The target is Immunity protein 70 from Bacillales.

Target sequence: MITANEILSIIGDGTFLGRVFNKDVDWDAELDARDEAEFDQTWSSSYNKLEAIDPSEGTVIHEIRETVFKQTFQITQSPDLAGYVSDDFGLIAKAFENKIDIEFVNHLWDSYRKGSFPR

Starting minibinder: GLSDEQLEEIWVKFRKKILTEYLPLYYIYLSILEESDDVDEEEKEEAKEKKKEAKEQLKLLEEDPKEAVKQMSAPPLITKNLKKEVESQ

A model of the two together, with the target as the first chain:
């Protein structure tokens, strides 16, 4: 399990998210797929679990969320997509920094690492 | 492409939009908890304190959005679920 600082290093030059989002994809359709109830509820459950353990965000996680938002918006021109990605990385970074093993969160990270937007 | 300053402005604008939707919904949710028969007096008192904090956060969001968005975390997915919860009441 990597740390929040390692996530920040991985995303640093923009090529990581470039592999995910530099594609000719209908991102609005991808976001609609994220609105499926089971995915949405699992995301929220994971968030609530992590907030109960550590409600703080910290400087590194805040920087991660801002960086991924800006990079995703730069590539896709979609502020809604950039917001979802920023929230995903906030969730991933919080789980990893606290060394909490949540299968759904690991799935989010694995999707991004493999160059896919998780849905 | 966009400059760093333009990207910063878009980031702050987006977060302000989300928090402006989130905080009033959170306030309503806390009001529902305050009146619930399923919530004990300690939880009701905690809800009252959190309502006061939410009002202060809304004020900061209006007065200094750049500072507010640095301090606050309100993911769009949580805001959407909170909206559903409030509307079901």
């Amino acid at each position: 399990m990597i740390t929040a600082n390692e996530i920040l290093s991985i995303i640093g030059d923009g090529t990581f998210l470039g592999r995910v989002f530099n594609k000719d994809v209908d991102w609005d359709a991808e976001l609609d797929a994220r609105d499926e109830a089971e995915f949405d509820q699992t995301w929220s459950s994971s968030y609530n679990k992590l907030e109960a353990i550590d409600p703080s965000e910290g400087t590194v996680i805040h920087e991660i969320r801002e960086t991924v938002f800006k990079q995703t918006f730069q590539i896709t021109q979609s502020p809604d997509l950039a917001g979802y990605v920023s929230d995903d990385f906030g969730l991933i970074a919080k789980a990893f920094e606290n060394k909490i093993d949540i299968e759904f969160v690991n799935h989010l990270w694995d999707s991004y690492r493999k160059g896919s937007f998780p849905r | 492409g966009l400059s760093d300053e333009q990207l910063e402005e878009i980031w702050v604008k987006f977060r302000k939009k989300i928090l402006t939707e989130y905080l009033p919904l959170y306030y309503i949710y806390l009001s529902i908890l305050e009146e619930s028969d399923d919530v004990d007096e300690e939880e009701k008192e905690e809800a009252k304190e959190k309502k006061k904090e939410a009002k202060e956060q809304l004020k900061l969001l209006e007065e200094d959005p750049k500072e507010a968005v640095k301090q606050m975390s309100a993911p769009p997915l949580i805001t959407k679920n909170l909206k559903k919860e409030v509307e079901s009441q």

All structures and binding effects here were predicted by a model, so experiments might show something different.

## Round 1: Leu7 and Ile10

The binder's first helix received glutamine in place of Leu7 and valine in place of Ile10. Leu7 had rested against the target's Lys70 and Gln74, and Ile10 against its Phe69 and Phe73. Taken together, the mutations were predicted to bind less tightly than the start and were dropped.

Gln7 still touched target Lys70 and hydrogen-bonded to Gln74, while Val10 reached both phenylalanines. Reduced hydrophobic surface probably outweighed the new bond, though neither mutation was isolated.

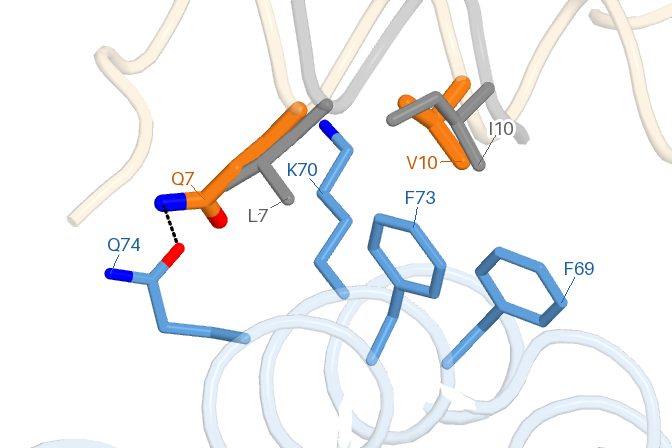
Glutamine in place of Leu7 and valine in place of Ile10, with old side chains gray, new ones orange, and target Phe69, Lys70, Phe73 and Gln74 blue. Throughout, dashed lines are the polar contacts of just the one model drawn; the discussion ignores those that don't recur across predictions.

## Round 2: Leu7

Next came tryptophan in place of Leu7, beside target Lys70 and Gln74. The computed classification was strongly affinity-reducing, so leucine stayed. The model could not place this binder reliably; the double ring may have been too bulky for the site.

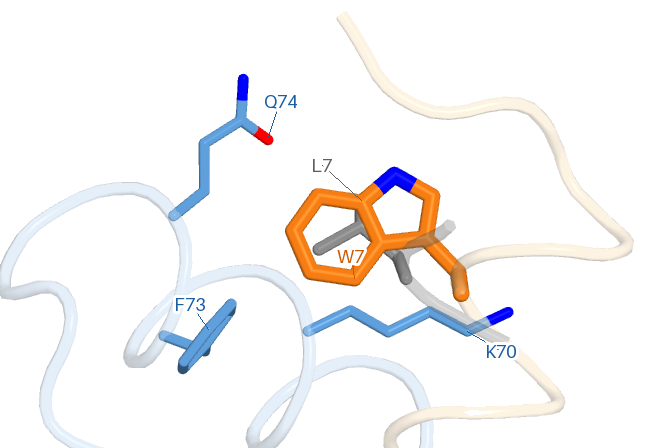
Tryptophan in place of Leu7, near target Lys70, Phe73 and Gln74.

## Round 3: Ile78

The binder's fourth helix got valine in place of Ile78, which had leaned on target Trp43 and Tyr47. Per the model, recognition probably stayed intact, and the mutation was not adopted. Valine made no lasting target contact, suggesting that isoleucine's packing had contributed little.

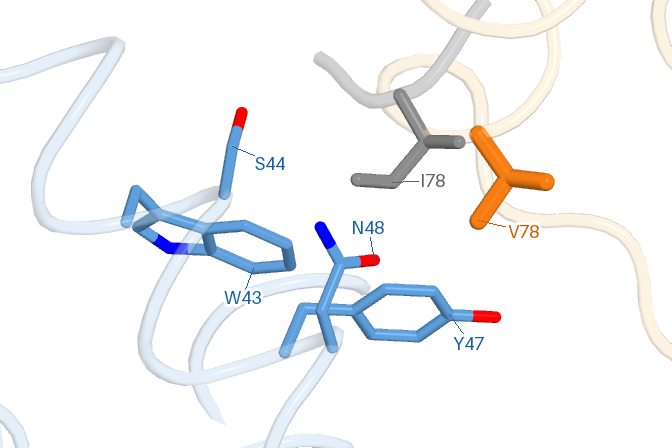
Valine in place of Ile78, near target Trp43, Ser44, Tyr47 and Asn48.

## Round 4: Ile10 and Trp11

This round put tyrosine in place of Ile10 and valine in place of Trp11. Ile10 had touched target Phe69 and Phe73, while Trp11 had spanned Arg65, Glu66, Phe69 and Lys70. The pair was predicted to bind far less tightly than the best design so far and was discarded.

No dependable bound structure emerged. Valine probably could not cover tryptophan's broad footprint, but crowding by tyrosine could also have been responsible.

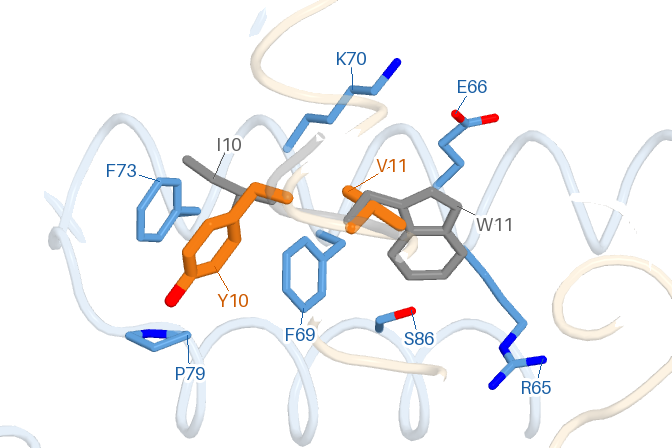
Tyrosine in place of Ile10 and valine in place of Trp11, near target Arg65, Glu66, Phe69, Lys70 and Phe73.

## Round 5: Leu7 and Pro75

Histidine in place of Leu7 came with alanine in place of Pro75. The leucine had contacted target Lys70 and Gln74, whereas the proline, in a binder loop, only grazed Tyr47. The model classed the mutant as strongly affinity-reducing, and neither change was kept.

Its position on the target was uncertain. Another ring at position 7 may have fitted poorly, although losing proline could also have loosened the loop.

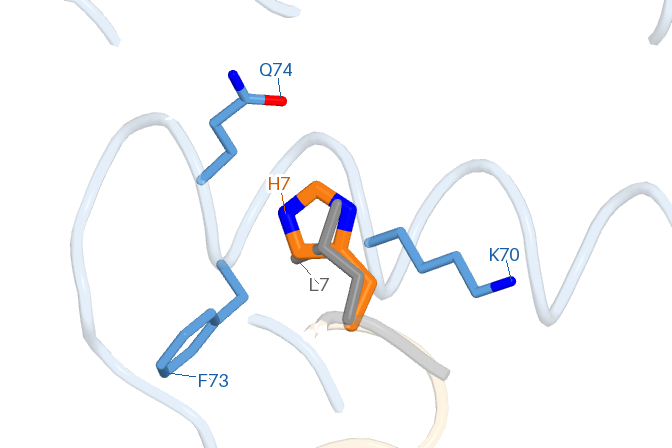
Histidine in place of Leu7, near target Lys70, Phe73 and Gln74.

## Round 6: Ile78

Serine in place of Ile78 put a small polar group where the binder had met target Trp43 and Tyr47. Modelled recognition was about unchanged, and isoleucine stayed. Like valine, serine had no persistent target contact, again implying that little depended on this side chain.

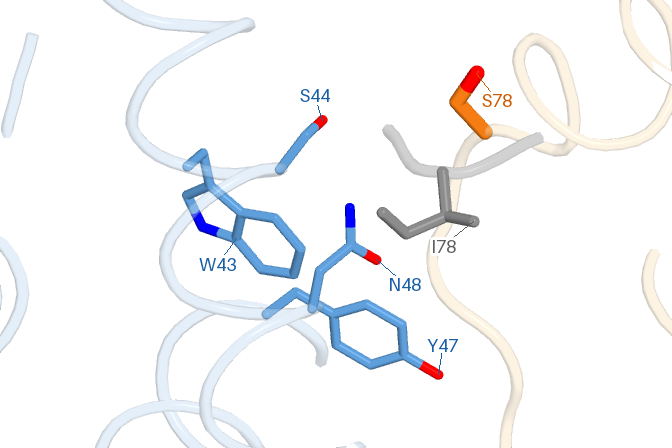
Serine in place of Ile78, near target Trp43, Ser44, Tyr47 and Asn48.

## Round 7: Lys55 and Leu77

The mutations were isoleucine in place of Lys55 and phenylalanine in place of Leu77. Lys55, in the binder's second helix, had no regular target contact, and Leu77 had lain against target Trp43. Together they were predicted to tighten binding, and both were carried forward.

Ile55 stayed off the interface. Phe77 settled against target Asp80, Gly83 and Tyr84, with a backbone hydrogen bond to Asp87. Binder Ile78 gained packing on Tyr84 and its own backbone bond to Asp87, while Pro75 gained one to target Arg65. This network plausibly helped, but the gain could not be assigned to either mutation alone.

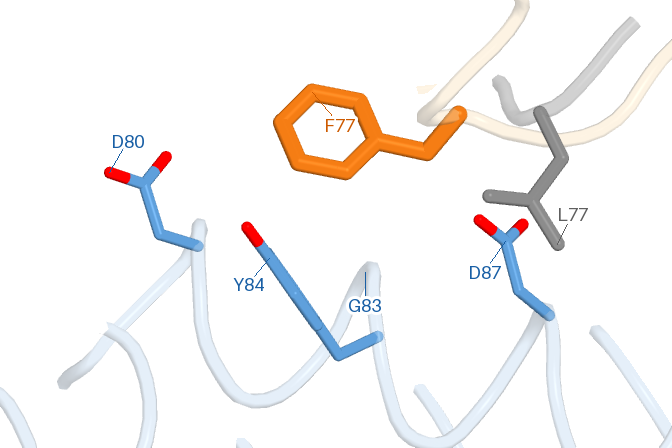
Phenylalanine in place of Leu77, with the earlier binder laid onto the variant's pose, near target Asp80, Gly83, Tyr84 and Asp87.

## Round 8: Leu7

Tyrosine in place of Leu7 again changed the residue facing target Lys70 and Gln74. It was classified as strongly affinity-reducing in the prediction and was dropped.

Tyr7 touched both residues plus Phe73, and binder Asn81 gained a hydrogen bond to target Ser44. However, binder Leu2 lost its packing on Phe73 and its backbone bond to Gln74. The ring probably displaced its neighbour, consistent with this site preferring a compact aliphatic side chain.

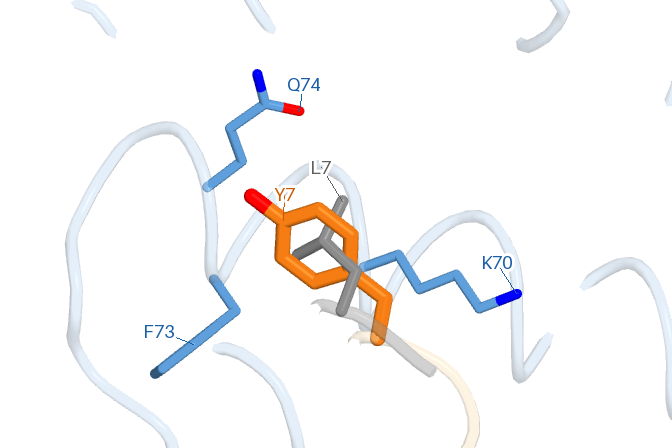
Tyrosine in place of Leu7, near target Lys70, Phe73 and Gln74.

## Round 9: Pro76

At the start of the binder's fourth helix, threonine went in place of Pro76, which had touched target Trp43, Tyr47 and Asp87. Per the model, recognition probably remained about the same, so proline was retained.

Thr76 hydrogen-bonded to Asp87 through both backbone and side chain. Elsewhere, binder Phe14 and Ser73 gained contacts while Trp11 and Arg15 lost some, including Arg15's bonds to target Glu57 and His62. The changes may have cancelled out.

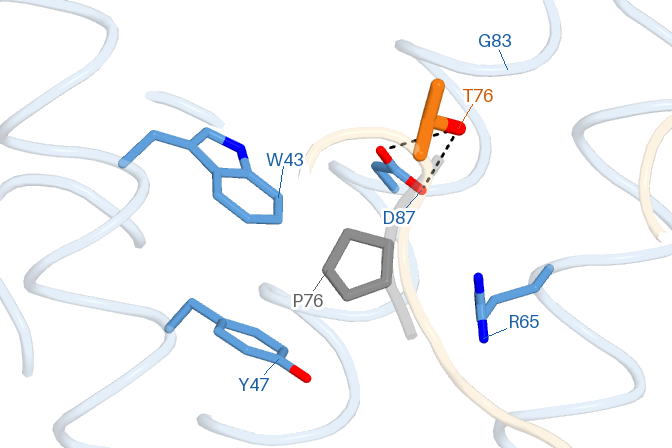
Threonine in place of Pro76, near target Trp43, Tyr47, Arg65, Gly83 and Asp87.

## Round 10: Trp11 and Phe77

Lysine went in place of both Trp11 and Phe77. The former had covered target Arg65, Glu66, Phe69 and Lys70, and the latter had engaged Asp80, Gly83, Tyr84 and Asp87. This variant was predicted to bind far less tightly than the best design so far and was discarded.

The model found no convincing arrangement. Replacing a large ring with a positive charge near target Arg65 and Lys70 was a plausible cause, though the two mutations were not separated.

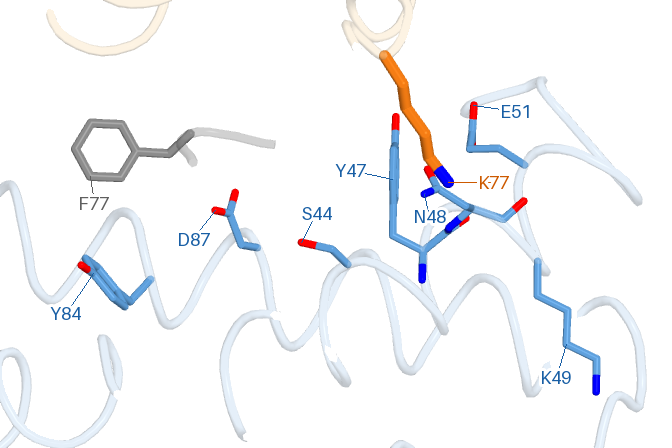
Lysine in place of Phe77, with the variant laid onto the earlier design's pose, near target Tyr47, Asn48, Glu51, Tyr84 and Asp87.

## Round 11: Phe77

Serine in place of Phe77 removed the ring lying against target Asp80, Gly83 and Tyr84. The computed classification was affinity-neutral, and phenylalanine stayed.

Ser77 preserved the backbone bond to target Asp87 and added a side-chain bond to it, although binder Ile78 lost its contacts with Tyr84 and Asp87. The ring thus seemed dispensable here, perhaps because the hydroxyl compensated.

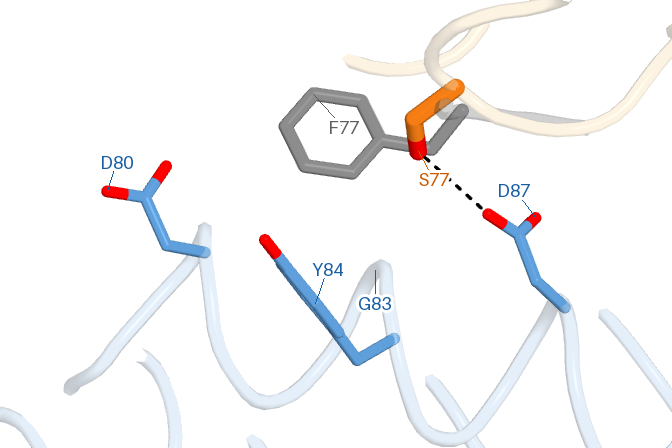
Serine in place of Phe77, near target Asp80, Gly83, Tyr84 and Asp87.

## Round 12: Glu8

Glutamine in place of Glu8 neutralized a binder residue that had formed a salt bridge with target Lys70 while sitting near the negative Glu66. Per the model, this probably impaired recognition, so glutamate was kept.

Gln8 held Lys70 by just a hydrogen bond, suggesting that the salt bridge had been worth more than relief from repulsion. Contacts also shifted elsewhere, with binder Arg15 and Pro75 losing bonds, so the cause may not have been entirely local.

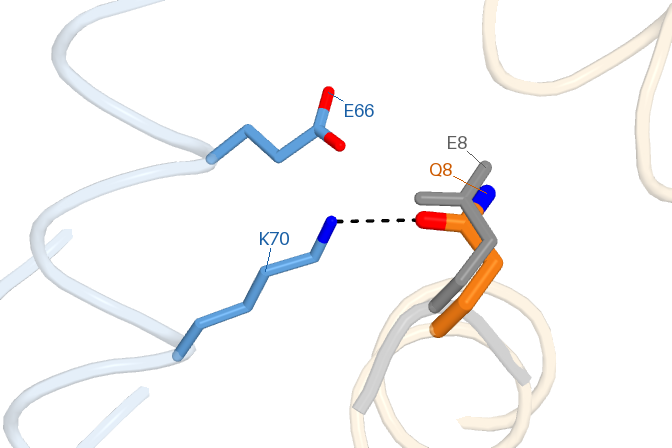
Glutamine in place of Glu8, near target Glu66 and Lys70.

## Round 13: Arg15

Tyrosine went in place of Arg15, which had formed a salt bridge with target Glu57 and both packed against and hydrogen-bonded to His62, close to the positive Arg65. Taken alone, the variant was expected to bind about as tightly as the best design so far, and it was not adopted.

Tyr15 kept a hydrogen bond to His62. Removing the repulsion may have offset the lost salt bridge.

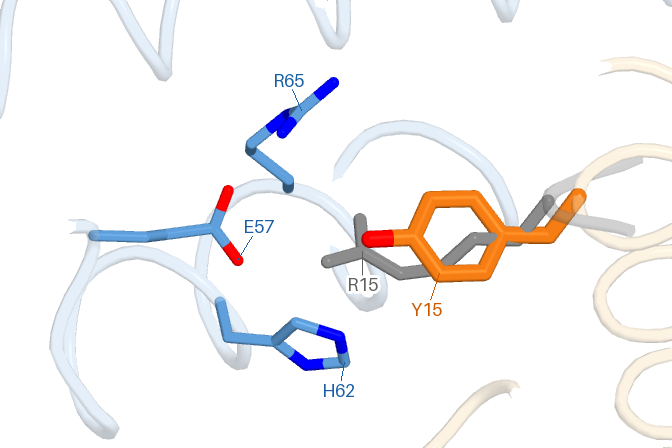
Tyrosine in place of Arg15, near target Glu57, His62 and Arg65.

## Round 14: Phe14 and Leu33

The binder's first helix received histidine in place of Phe14 and isoleucine in place of Leu33. Phe14 had touched target Phe69 and Gly83, while Leu33 had no stable target partner. The model classed the pair as affinity-enhancing, and both were carried forward.

His14 touched only Phe69, Ile33 remained out of contact, and binder Asn81 gained a hydrogen bond to target Asn48. These contacts did not clearly explain the gain or show which mutation supplied it.

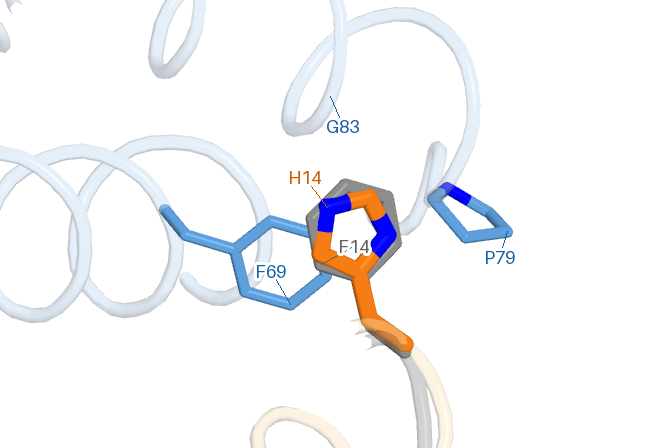
Histidine in place of Phe14, near target Phe69, Pro79 and Gly83.

## Round 15: Pro76

Isoleucine went in place of Pro76, which had sat against target Trp43, Tyr47 and Asp87. Per the model, this probably enhanced recognition greatly, and the variant became the best design so far.

The binder shifted, with Ile76 resting on target Gly83 and Tyr84 and making a backbone hydrogen bond to Asp87. Binder Lys70, Ser73 and Pro75 gained contacts with target His62, Arg65 and Trp43, respectively, while Trp11 lost some contacts and Arg15 its salt bridge. Replacing proline frees a backbone NH, but threonine had also bonded to Asp87 without benefit, albeit in an earlier design. Hydrophobic packing and the new seating therefore seemed the likelier explanation.

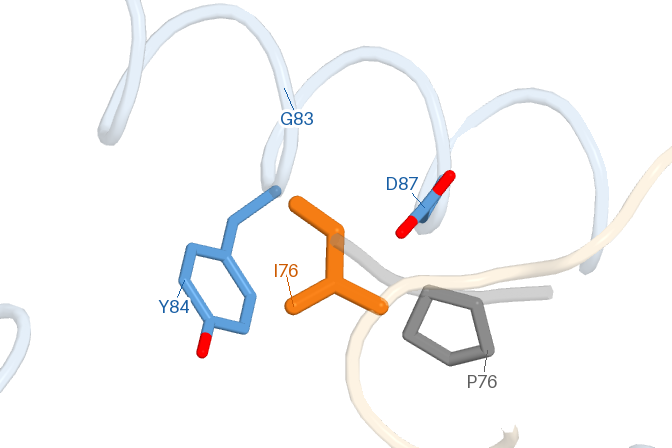
Isoleucine in place of Pro76, with the earlier binder laid onto the variant's pose, near target Gly83, Tyr84 and Asp87.

## Round 16: Ser73

Tyrosine went in place of Ser73, a binder loop residue with a backbone hydrogen bond to target Arg65. On its own, this was predicted to leave binding about as tight as before, so serine stayed. Tyr73 lay against Arg65 and hydrogen-bonded to target Asp87, apparently an even trade for the backbone bond.

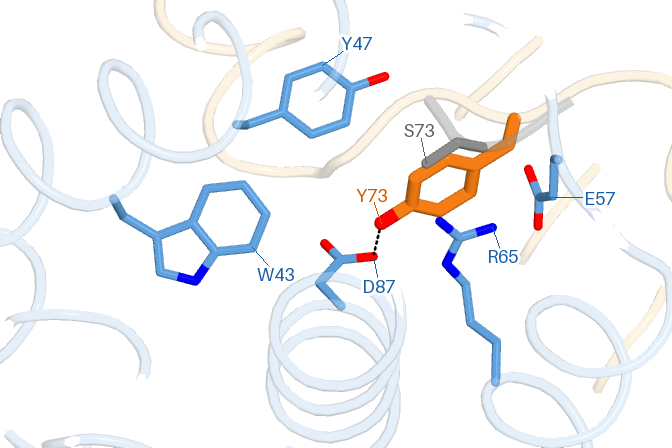
Tyrosine in place of Ser73, near target Trp43, Tyr47, Glu57, Arg65 and Asp87.

## The resulting design and the target's preferences

The best design overall came from round 15 and was predicted to bind far better than the start. It carried His14, Ile33, Ile55, Ile76 and Phe77.

Final sequence: GLSDEQLEEIWVKHRKKILTEYLPLYYIYLSIIEESDDVDEEEKEEAKEKKKEAIEQLKLLEEDPKEAVKQMSAPIFITKNLKKEVESQ

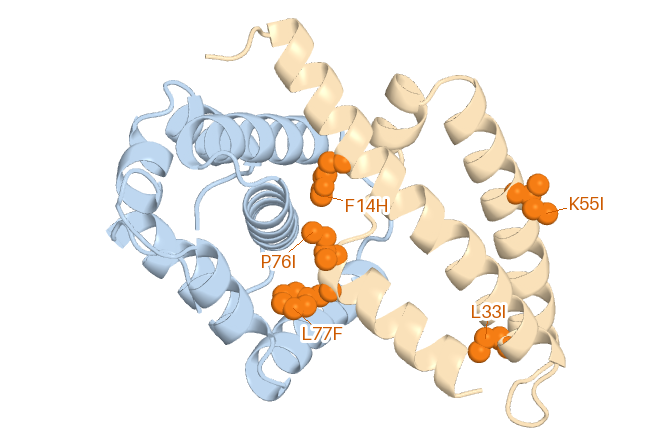
The whole final complex, with the target pale blue, the binder pale orange and side chains that differ from the start as orange spheres.

On the binder's first helix, the predictions favored hydrophobic coverage of the target surface around Phe69, Lys70 and Phe73. That meant leucine at position 7, with Ile10 and Trp11 alongside, although those two were only changed in pairs of mutations. They also favored a negative charge at position 8 facing target Lys70. Histidine suited position 14, at least together with Ile33.

On the fourth helix, they favored an aliphatic side chain at position 76 against target Gly83 and Tyr84, with its backbone free to bond to Asp87. In the final arrangement, binder Phe77 lay among target Arg34, Phe39, Asp40, Trp43 and Tyr84, and binder Lys80 and Asn81 added polar contacts. Positions 15, 73, 77 and 78 each tolerated a single mutation, though 77 and 78 were tested only before the binder shifted.

The predictions argued against rings at position 7, neutralizing Glu8, and combinations that replaced Trp11 with a small or positively charged residue.